Scientist: The target is a bacterial cupin type-1 domain-containing protein: MTKCWRFLPGLVATLVAFPATMVAQSDQTWATYITEEQWQTVNELPGVDRQIVSRDIGALNLSVGIIHRGATGQAQEGRAGGGGGAGALPPAQSCGVTDSDRESGASGIMHLHQTETYVVVSGSGTLVTGGEILNGRASGPESTVTTTLNGPSCSGQIVGDWVSKHVKEGDIIIMPAGTPHGWLEVPVHVDYLSVRPDPDRVLPDDYINPALGDDFEMRTPQSPE
The starting design is a 91-residue minibinder: MTIEELLKYPLFKNPKMREILESVRSMNDGDKEIALELMEDLAKVQKAGGTLKELRDVAEVFLFQNPGINLSFRDDLFNFLFSEEAEEDLS

The two are predicted to dock like this:
Amino acid sequence: MTKCWRFLPGLVATLVAFPATMVAQSDQTWATYITEEQWQTVNELPGVDRQIVSRDIGALNLSVGIIHRGATGQAQEGRAGGGGGAGALPPAQSCGVTDSDRESGASGIMHLHQTETYVVVSGSGTLVTGGEILNGRASGPESTVTTTLNGPSCSGQIVGDWVSKHVKEGDIIIMPAGTPHGWLEVPVHVDYLSVRPDPDRVLPDDYINPALGDDFEMRTPQSPE
Amino acid sequence: MTIEELLKYPLFKNPKMREILESVRSMNDGDKEIALELMEDLAKVQKAGGTLKELRDVAEVFLFQNPGINLSFRDDLFNFLFSEEAEEDLS
Repeated sequence: MTKCWRFLPGLVATLVAFPATMVAQSDQTWATYITEEQWQTVNELPGVDRQIVSRDIGALNLSVGIIHRGATGQAQEGRAGGGGGAGALPPAQSCGVTDSDRESGASGIMHLHQTETYVVVSGSGTLVTGGEILNGRASGPESTVTTTLNGPSCSGQIVGDWVSKHVKEGDIIIMPAGTPHGWLEVPVHVDYLSVRPDPDRVLPDDYINPALGDDFEMRTPQSPE
Repeated sequence: MTIEELLKYPLFKNPKMREILESVRSMNDGDKEIALELMEDLAKVQKAGGTLKELRDVAEVFLFQNPGINLSFRDDLFNFLFSEEAEEDLS
């Protein structure tokens, strides 16, 4: 008798979990719906930049914010000794460049980790992008800028090889992490959504603006329980 | 919002906050508009029940997003908000 054993239960080990049956509905694959009425409700809150949501989408965290800016003024120009030192401000780390005879185009901000994708939903203005931040102040580790909105950031005067463009309702502007940006002029107002890829996961993955109410679904359908 | 409308908010019953708001009257039009936006944000946050810690956060975030704000106004506001007087009066 040459027939030795054969372990036949290996058939069970060939069971393949095809994704078409179950796991296709992981939390990361469900959509987040933000209605116009919802981001308008958030836009009525005080402040300039208000985060609507921050969530994990698998490959990265993604945030969506709504920003309102009113008509701009101009800083006092050419004043000696008005160099914008810290004065009475809380301590902050320096960032950007420190040596420039170049005139600034605008004041602005740069985010170390986060991309901003502006979608202009109302109004217009002249947006400055590029260059470098002169004599910048870093956002503090506990600042809402750092923890909730944009992650570690640098704010100051934009100098160097910046450009300016007029933008209006319907326009989209993509500003990768590290790109200085600021408004040179806003004649009346500008409102914009910002879609914020966060590949380094510097923001929470579970933020929902409280103004959306307790029944807001981070994912649709919302997980049972 | 006008200065007269802002003066009706509870925040500006505080003498120091009122003094800072009144200083805005002498600013050029551009500086005035930015300063009034911040004062409006602070007034609304406090009226909604915001704490001194939240007022400080609002001011810091606003300044970070508006680094070109009038320096005298900025310094006057931050000197007060981070003072012991504000701890006593706005807590």
Where do they meet?

Colleague: Binder helix 3 lies along target P46, G47 and G70. At the end of helix 4, binder F64 nestles among target I109, A138, S139, V145 and the S153 to S155 strand. Helix 5 rests against a glycine-rich target stretch leading into A88, L89 and P90. All structures and binding outcomes here are computed, not measured.

Scientist: Assume N28->T is introduced into the binder. Is binding predicted to drop?

Colleague: No, it is predicted to stay level. Binder N28 sits in a loop and only grazes target Q76, and threonine makes no lasting contact, so little seems at stake. The starting design remains the running best.

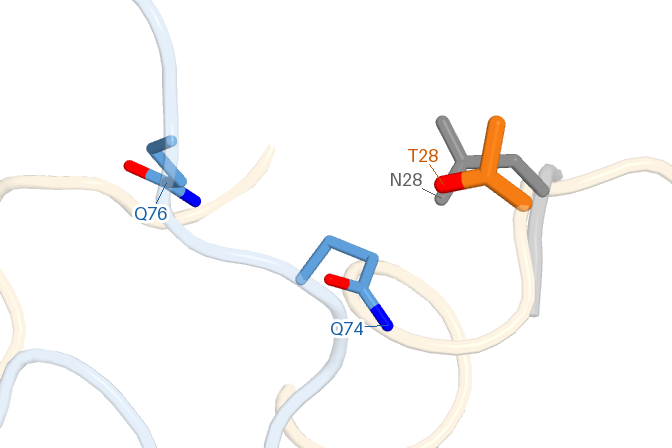
Binder N28->T near target Q74 and Q76, with the old side chain gray, the new one orange and target residues blue. Throughout, dashed lines are the polar contacts of just the one model drawn; some don't hold up in repeat predictions, and the text doesn't count them.

Scientist: What would you expect from I34->H, D75->H and N79->V together?

Colleague: Expect weaker binding, likely. Binder H34 reaches target T72, and H75 adds target L89 to its contact with A88. However, V79 loses the asparagine's contact with A88, and binder Q65 trades its backbone hydrogen bond to target R69 for a bond to D49. The losses may outweigh the gains, but no one substitution can be blamed.

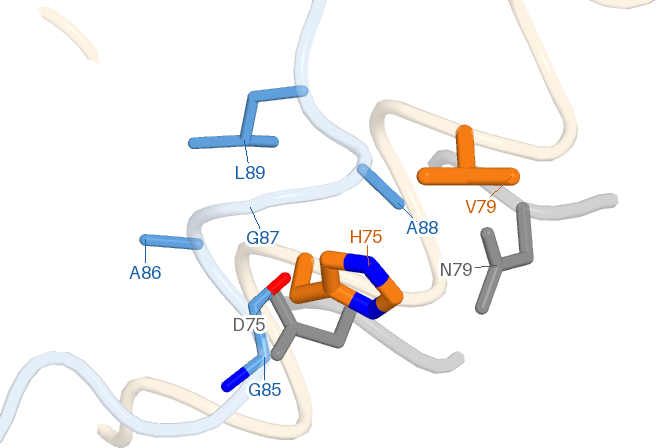
Binder D75->H and N79->V beside target G85 to L89.

Scientist: Were the binder to carry E33->N, D41->K and L63->V, how would it fare against the running best?

Colleague: Likely worse. Binder D41 touches target P46 and hydrogen-bonds to the backbone of G47, whereas lysine merely touches G47. Positions 33 and 63 keep similar contacts, while binder D57 loses its bond to target T144. The missing hydrogen bonds are a plausible cause.

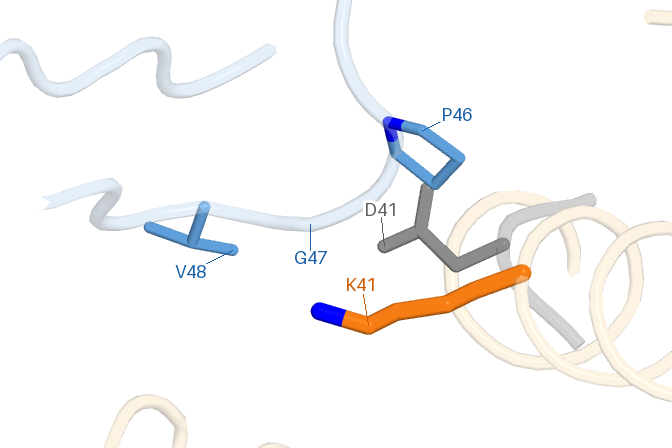
Binder D41->K beside target P46, G47 and V48.

Scientist: Following I34->H and P67->S, how does the binder compare?

Colleague: It is predicted to bind far worse, with no reliable placement on the target. Binder P67, in the loop after helix 4, normally rests on target S107 and G156. Serine could loosen that loop, but its effect can't be separated from the histidine's.

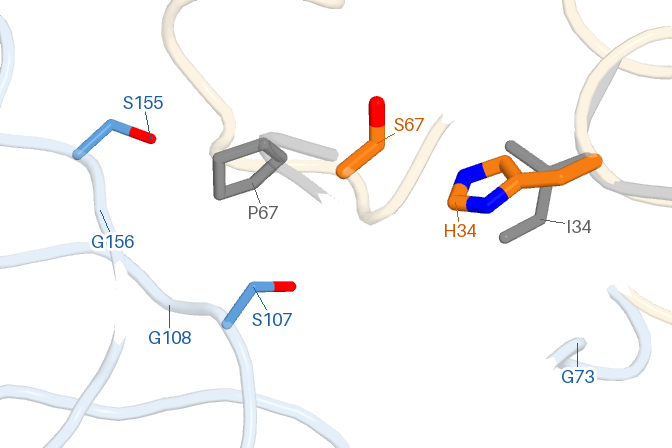
Binder P67->S and I34->H laid onto the earlier design's pose, with target G73, S107, S155 and G156.

Scientist: Does binding survive D31->I, D41->V and F64->W intact?

Colleague: No, predicted binding falls sharply, and the pose is uncertain. Binder F64 fits closely into its pocket, with a backbone hydrogen bond to target S155, so tryptophan may be too bulky. Valine also lacks the carboxylate of binder D41, leaving more than one suspect.

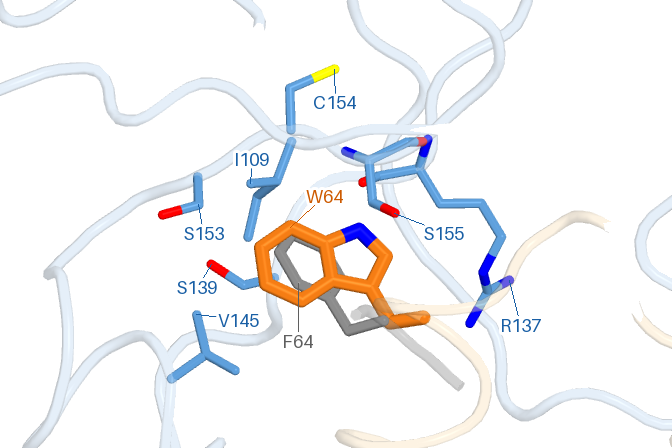
Binder F64->W laid onto the earlier design's pose, among target I109, S139, V145 and S153 to S155.

Scientist: Assume P67->D comes alone. Is binding predicted to drop?

Colleague: Yes, steeply, and no trustworthy pose emerges. This time position 67 is responsible. Proline restrains the backbone and lays a nonpolar ring against target S107 and G156; a short, charged aspartate presumably does neither job well.

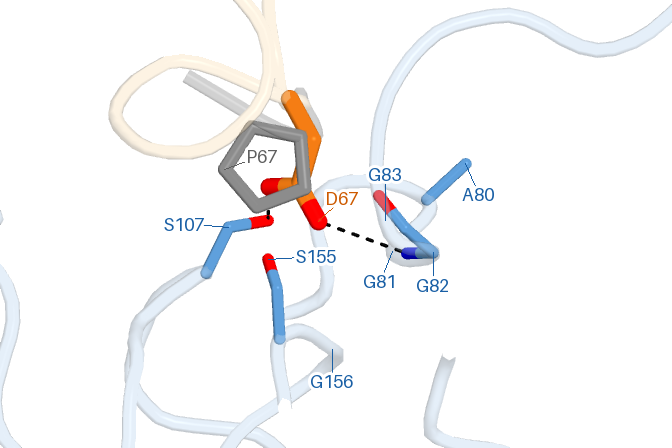
Binder P67->D with target G82, G83, S107, S155 and G156.

Scientist: What would you expect from E37->T?

Colleague: Expect weaker binding, probably. Binder E37 reaches from helix 3 to hydrogen-bond with the backbone of target G70. Threonine makes no stable contact, apparently being too short to span the gap.

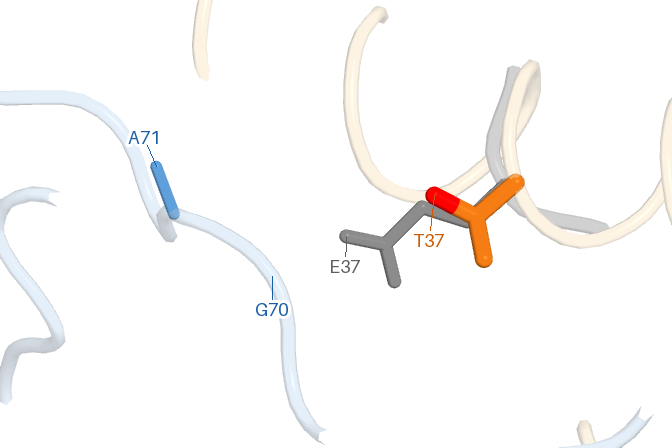
Binder E37->T opposite target G70 and A71.

Scientist: How would a variant carrying D57->N, F64->W and F82->L fare?

Colleague: Likely far worse, with no dependable pose. The substitutions alter the binder's hydrogen bond to target T144, its pocket-filling ring and its contact with target P90. Both variants with W64 lose their placement, which points toward crowding without isolating it.

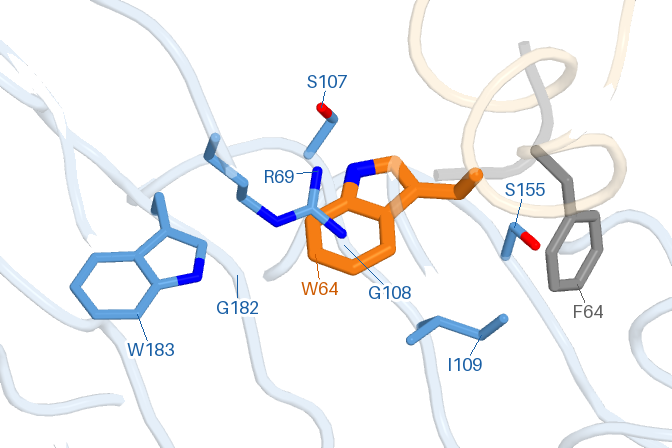
Binder F64->W with target R69, S107, I109, S155 and W183.

Scientist: Following I34->P, E37->I and L71->A, how does binding compare?

Colleague: It is predicted to be much weaker. Binder I37 cannot make the bond to target G70, and A71 gives up the leucine's contact with target G84. Proline at 34 touches nothing consistently and may distort helix 3. The starting design is still the running best.

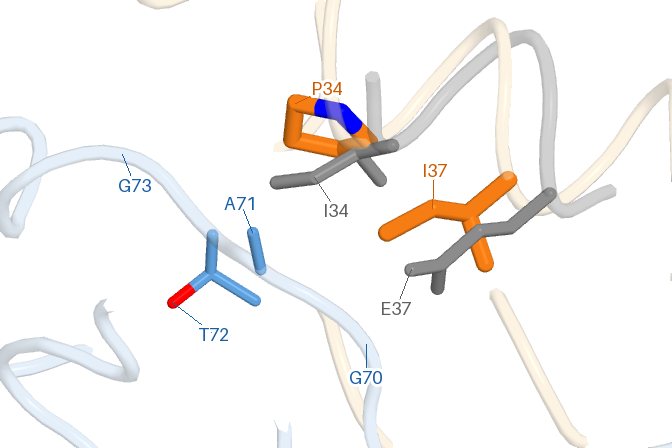
Binder E37->I and I34->P opposite target G70 to G73.

Scientist: Does binding survive E33->L intact?

Colleague: Yes, and it is predicted to improve. Binder E33, on helix 3, only brushes target A71, while leucine settles against it. A nonpolar side chain probably suits that alanine's methyl group better than a carboxylate does. This variant becomes the running best.

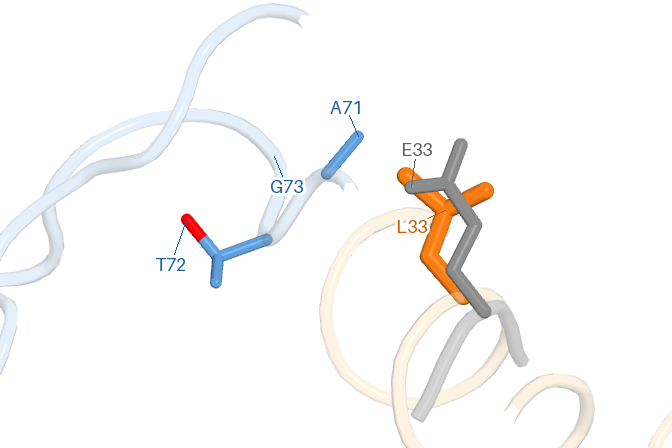
Binder E33->L beside target A71, T72 and G73.

Scientist: Assume D41->Q, R74->F and D75->F are added. Is binding predicted to drop?

Colleague: Yes, by a lot. Binder F75 spreads over target G84, G85, A88 and L89, but the substitutions remove hydrogen bonds to the target backbone at G47, G85 and A88. Binder L33 and E37 lose their contacts too. Aromatic bulk seems a poor exchange for polar groups facing exposed backbone.

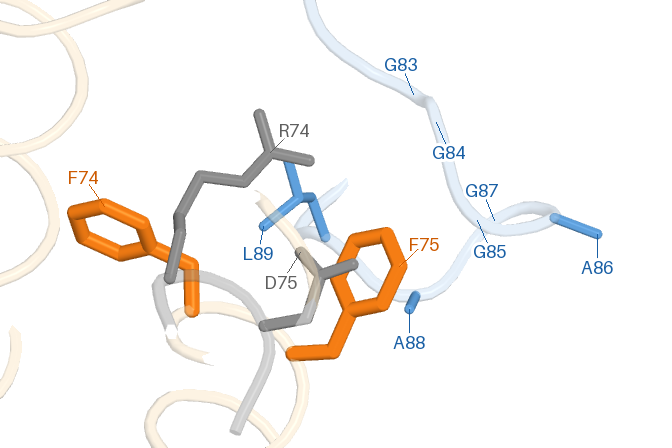
Binder D75->F and R74->F along target G83 to L89.

Scientist: What would you expect from I34->Q and F78->H?

Colleague: Expect stronger binding, probably. Binder I34 has no regular partner, whereas glutamine hydrogen-bonds to the backbone of target G70 and A71 and touches T72. Binder H78 keeps target L89 but loses P90, and binder E37 gains a bond to target H68. The glutamine's amide is a tempting explanation, though it isn't isolated. Both substitutions join the running best.

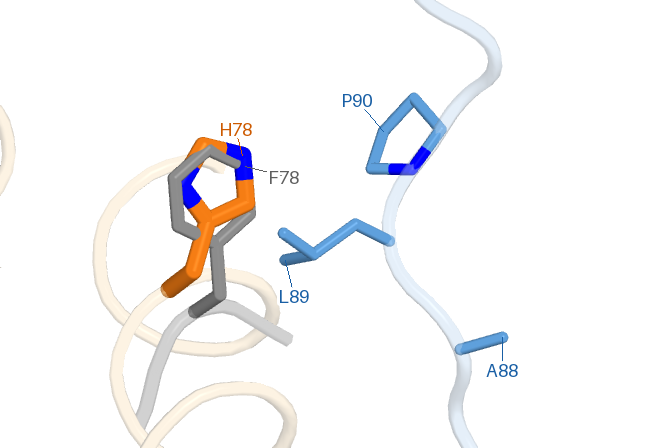
Binder F78->H beside target A88, L89 and P90.

Scientist: Were the binder to carry Q65->L and P67->S, how would it fare?

Colleague: Likely on par with the running best, which stays. Binder L65 trades side-chain hydrogen bonds to target D49 and R69 for contact with V48. Binder S67 bonds to target S155, while binder Q34 loses its contacts. So proline at 67 is not indispensable; the earlier result with serine may depend on the accompanying H34 or the older background.

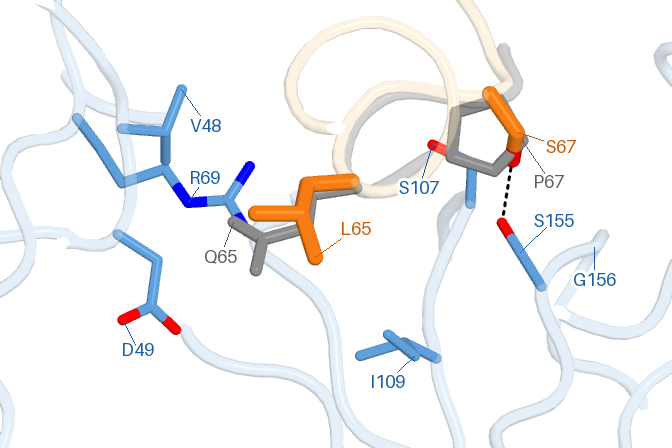
Binder Q65->L and P67->S with target V48, D49, R69, S107 and S155.

Scientist: Following L55->M, Q65->Y and L71->P, how does the binder compare?

Colleague: It is predicted to bind better. Binder Y65 lays its ring against target V48, D49, R69 and I109, hydrogen-bonds to D49 and N150, and keeps the backbone bond to R69. Tyrosine offers both a broad surface and a polar tip, where leucine offers only nonpolar contact. Binder M55 and P71 make no persistent contact, so tyrosine is the likeliest contributor, though they could act indirectly. All three are carried forward.

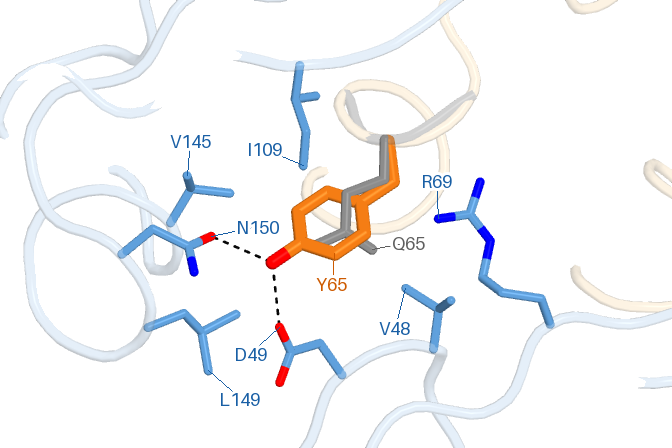
Binder Q65->Y among target V48, D49, R69, I109 and N150.

Scientist: Does binding survive D57->L, P67->E and P71->L intact?

Colleague: No, it is predicted to weaken. Binder E67 gains a salt bridge with target R137 and a backbone bond to S107, positions 57 and 71 stay marginal, and binder V58 leaves target G47. The contacts don't readily explain the decline; losing proline's rigidity might contribute.

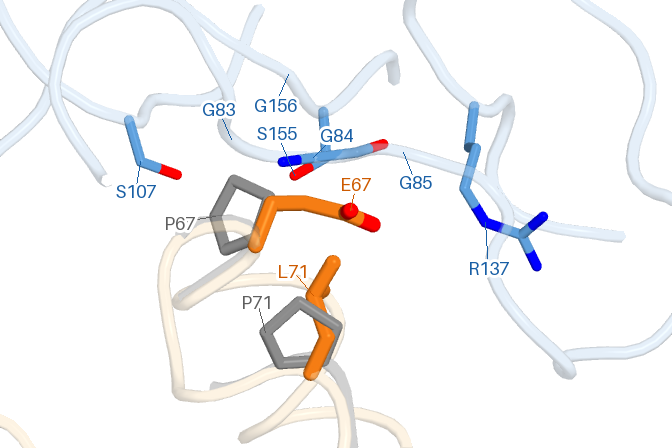
Binder P67->E and P71->L with target G84, S107, R137, S155 and G156.

Scientist: Assume P71->A is introduced alone. Is binding predicted to drop?

Colleague: No, it is predicted to hold level. Neither residue engages the target consistently from this spot on helix 5, although binder E37 slips off target G70. Proline itself seems unimportant here, but it stays in the running best.

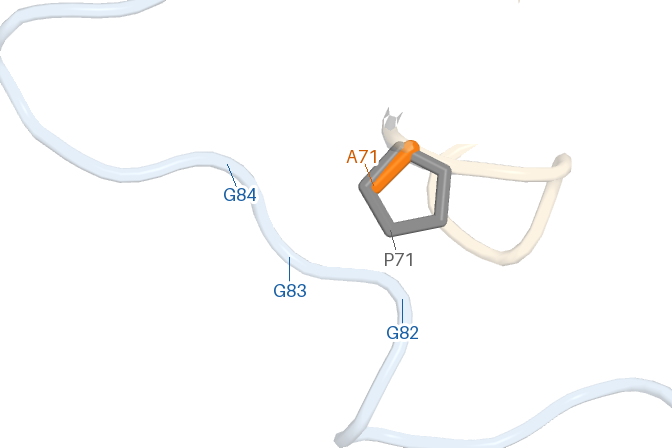
Binder P71->A near target G82, G83 and G84.

Scientist: What would you expect from Q34->K, K47->A and H78->Y?

Colleague: Expect roughly unchanged binding, so none is kept. Binder K34 loses the glutamine's backbone bonds, position 47 stays clear of the target, and Y78 covers target L89 and P90 as histidine now does. A new salt bridge from binder D31 to target R79 and a restored bond from binder E37 to target G70 may compensate.

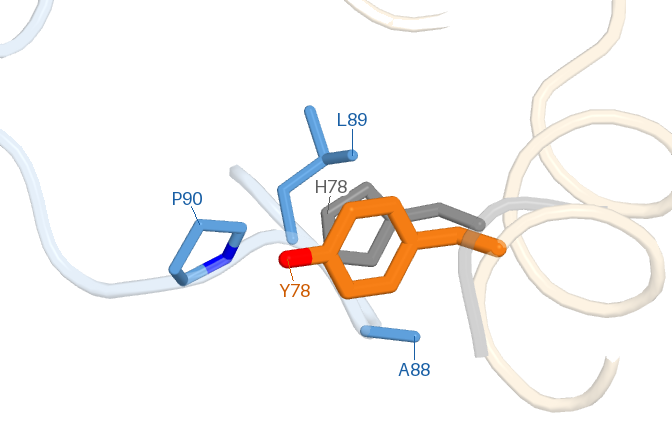
Binder H78->Y beside target A88, L89 and P90.

Scientist: Were the binder to carry D57->E, how would it fare?

Colleague: Likely on par with the running best, which is retained. Binder D57 now only skims target T144, and the longer glutamate does the same, so the extra reach appears to add nothing.

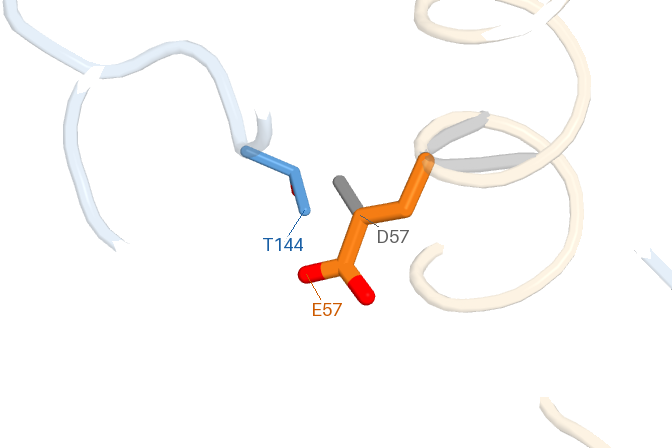
Binder D57->E near target T144.

Scientist: Which design comes out best overall?

Colleague: The one carrying E33->L, I34->Q, L55->M, Q65->Y, L71->P and F78->H. It is predicted to bind far better than the starting design, with a confidently modelled interface. Its sequence is: MTIEELLKYPLFKNPKMREILESVRSMNDGDKLQALELMEDLAKVQKAGGTLKEMRDVAEVFLFYNPGINPSFRDDLHNFLFSEEAEEDLS

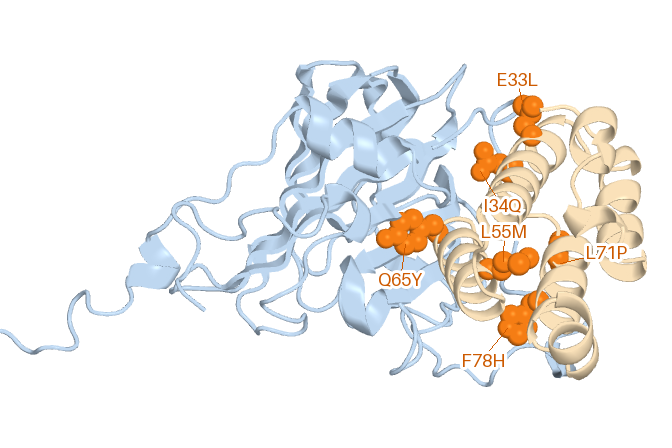
The whole final complex, with the target pale blue, the binder pale orange and side chains that differ from the start as orange spheres.

Scientist: So what does this target want from a binder?

Colleague: The predictions favor a core of two aromatic binder residues: phenylalanine at 64 in the pocket around target I109, V145 and S155, and tyrosine at 65, combining ring contact with hydrogen bonds to target D49 and N150. Just beyond, binder N66 bonds to target R69, and proline is the safest choice at 67, although serine is tolerated in one setting.

Along binder helix 3, they favor nonpolar leucine at 33 against target A71, long glutamate at 37 reaching target H68 and G70, and aspartate at 41 bonding to the backbone of target G47. Glutamine suits position 34, though a lysine variant keeps pace. On helix 5, either histidine or tyrosine at 78 covers target L89 and P90. Binder positions 28, 57 and 71 accept modest changes.

The predictions argue against threonine at 37 and aspartate at 67. With less certainty, because these come only in combinations, they also disfavor tryptophan at 64, glutamate at 67, proline at 34, isoleucine at 37, replacing the aspartate at 41, and swapping the polar residues at 74 and 75 for phenylalanines.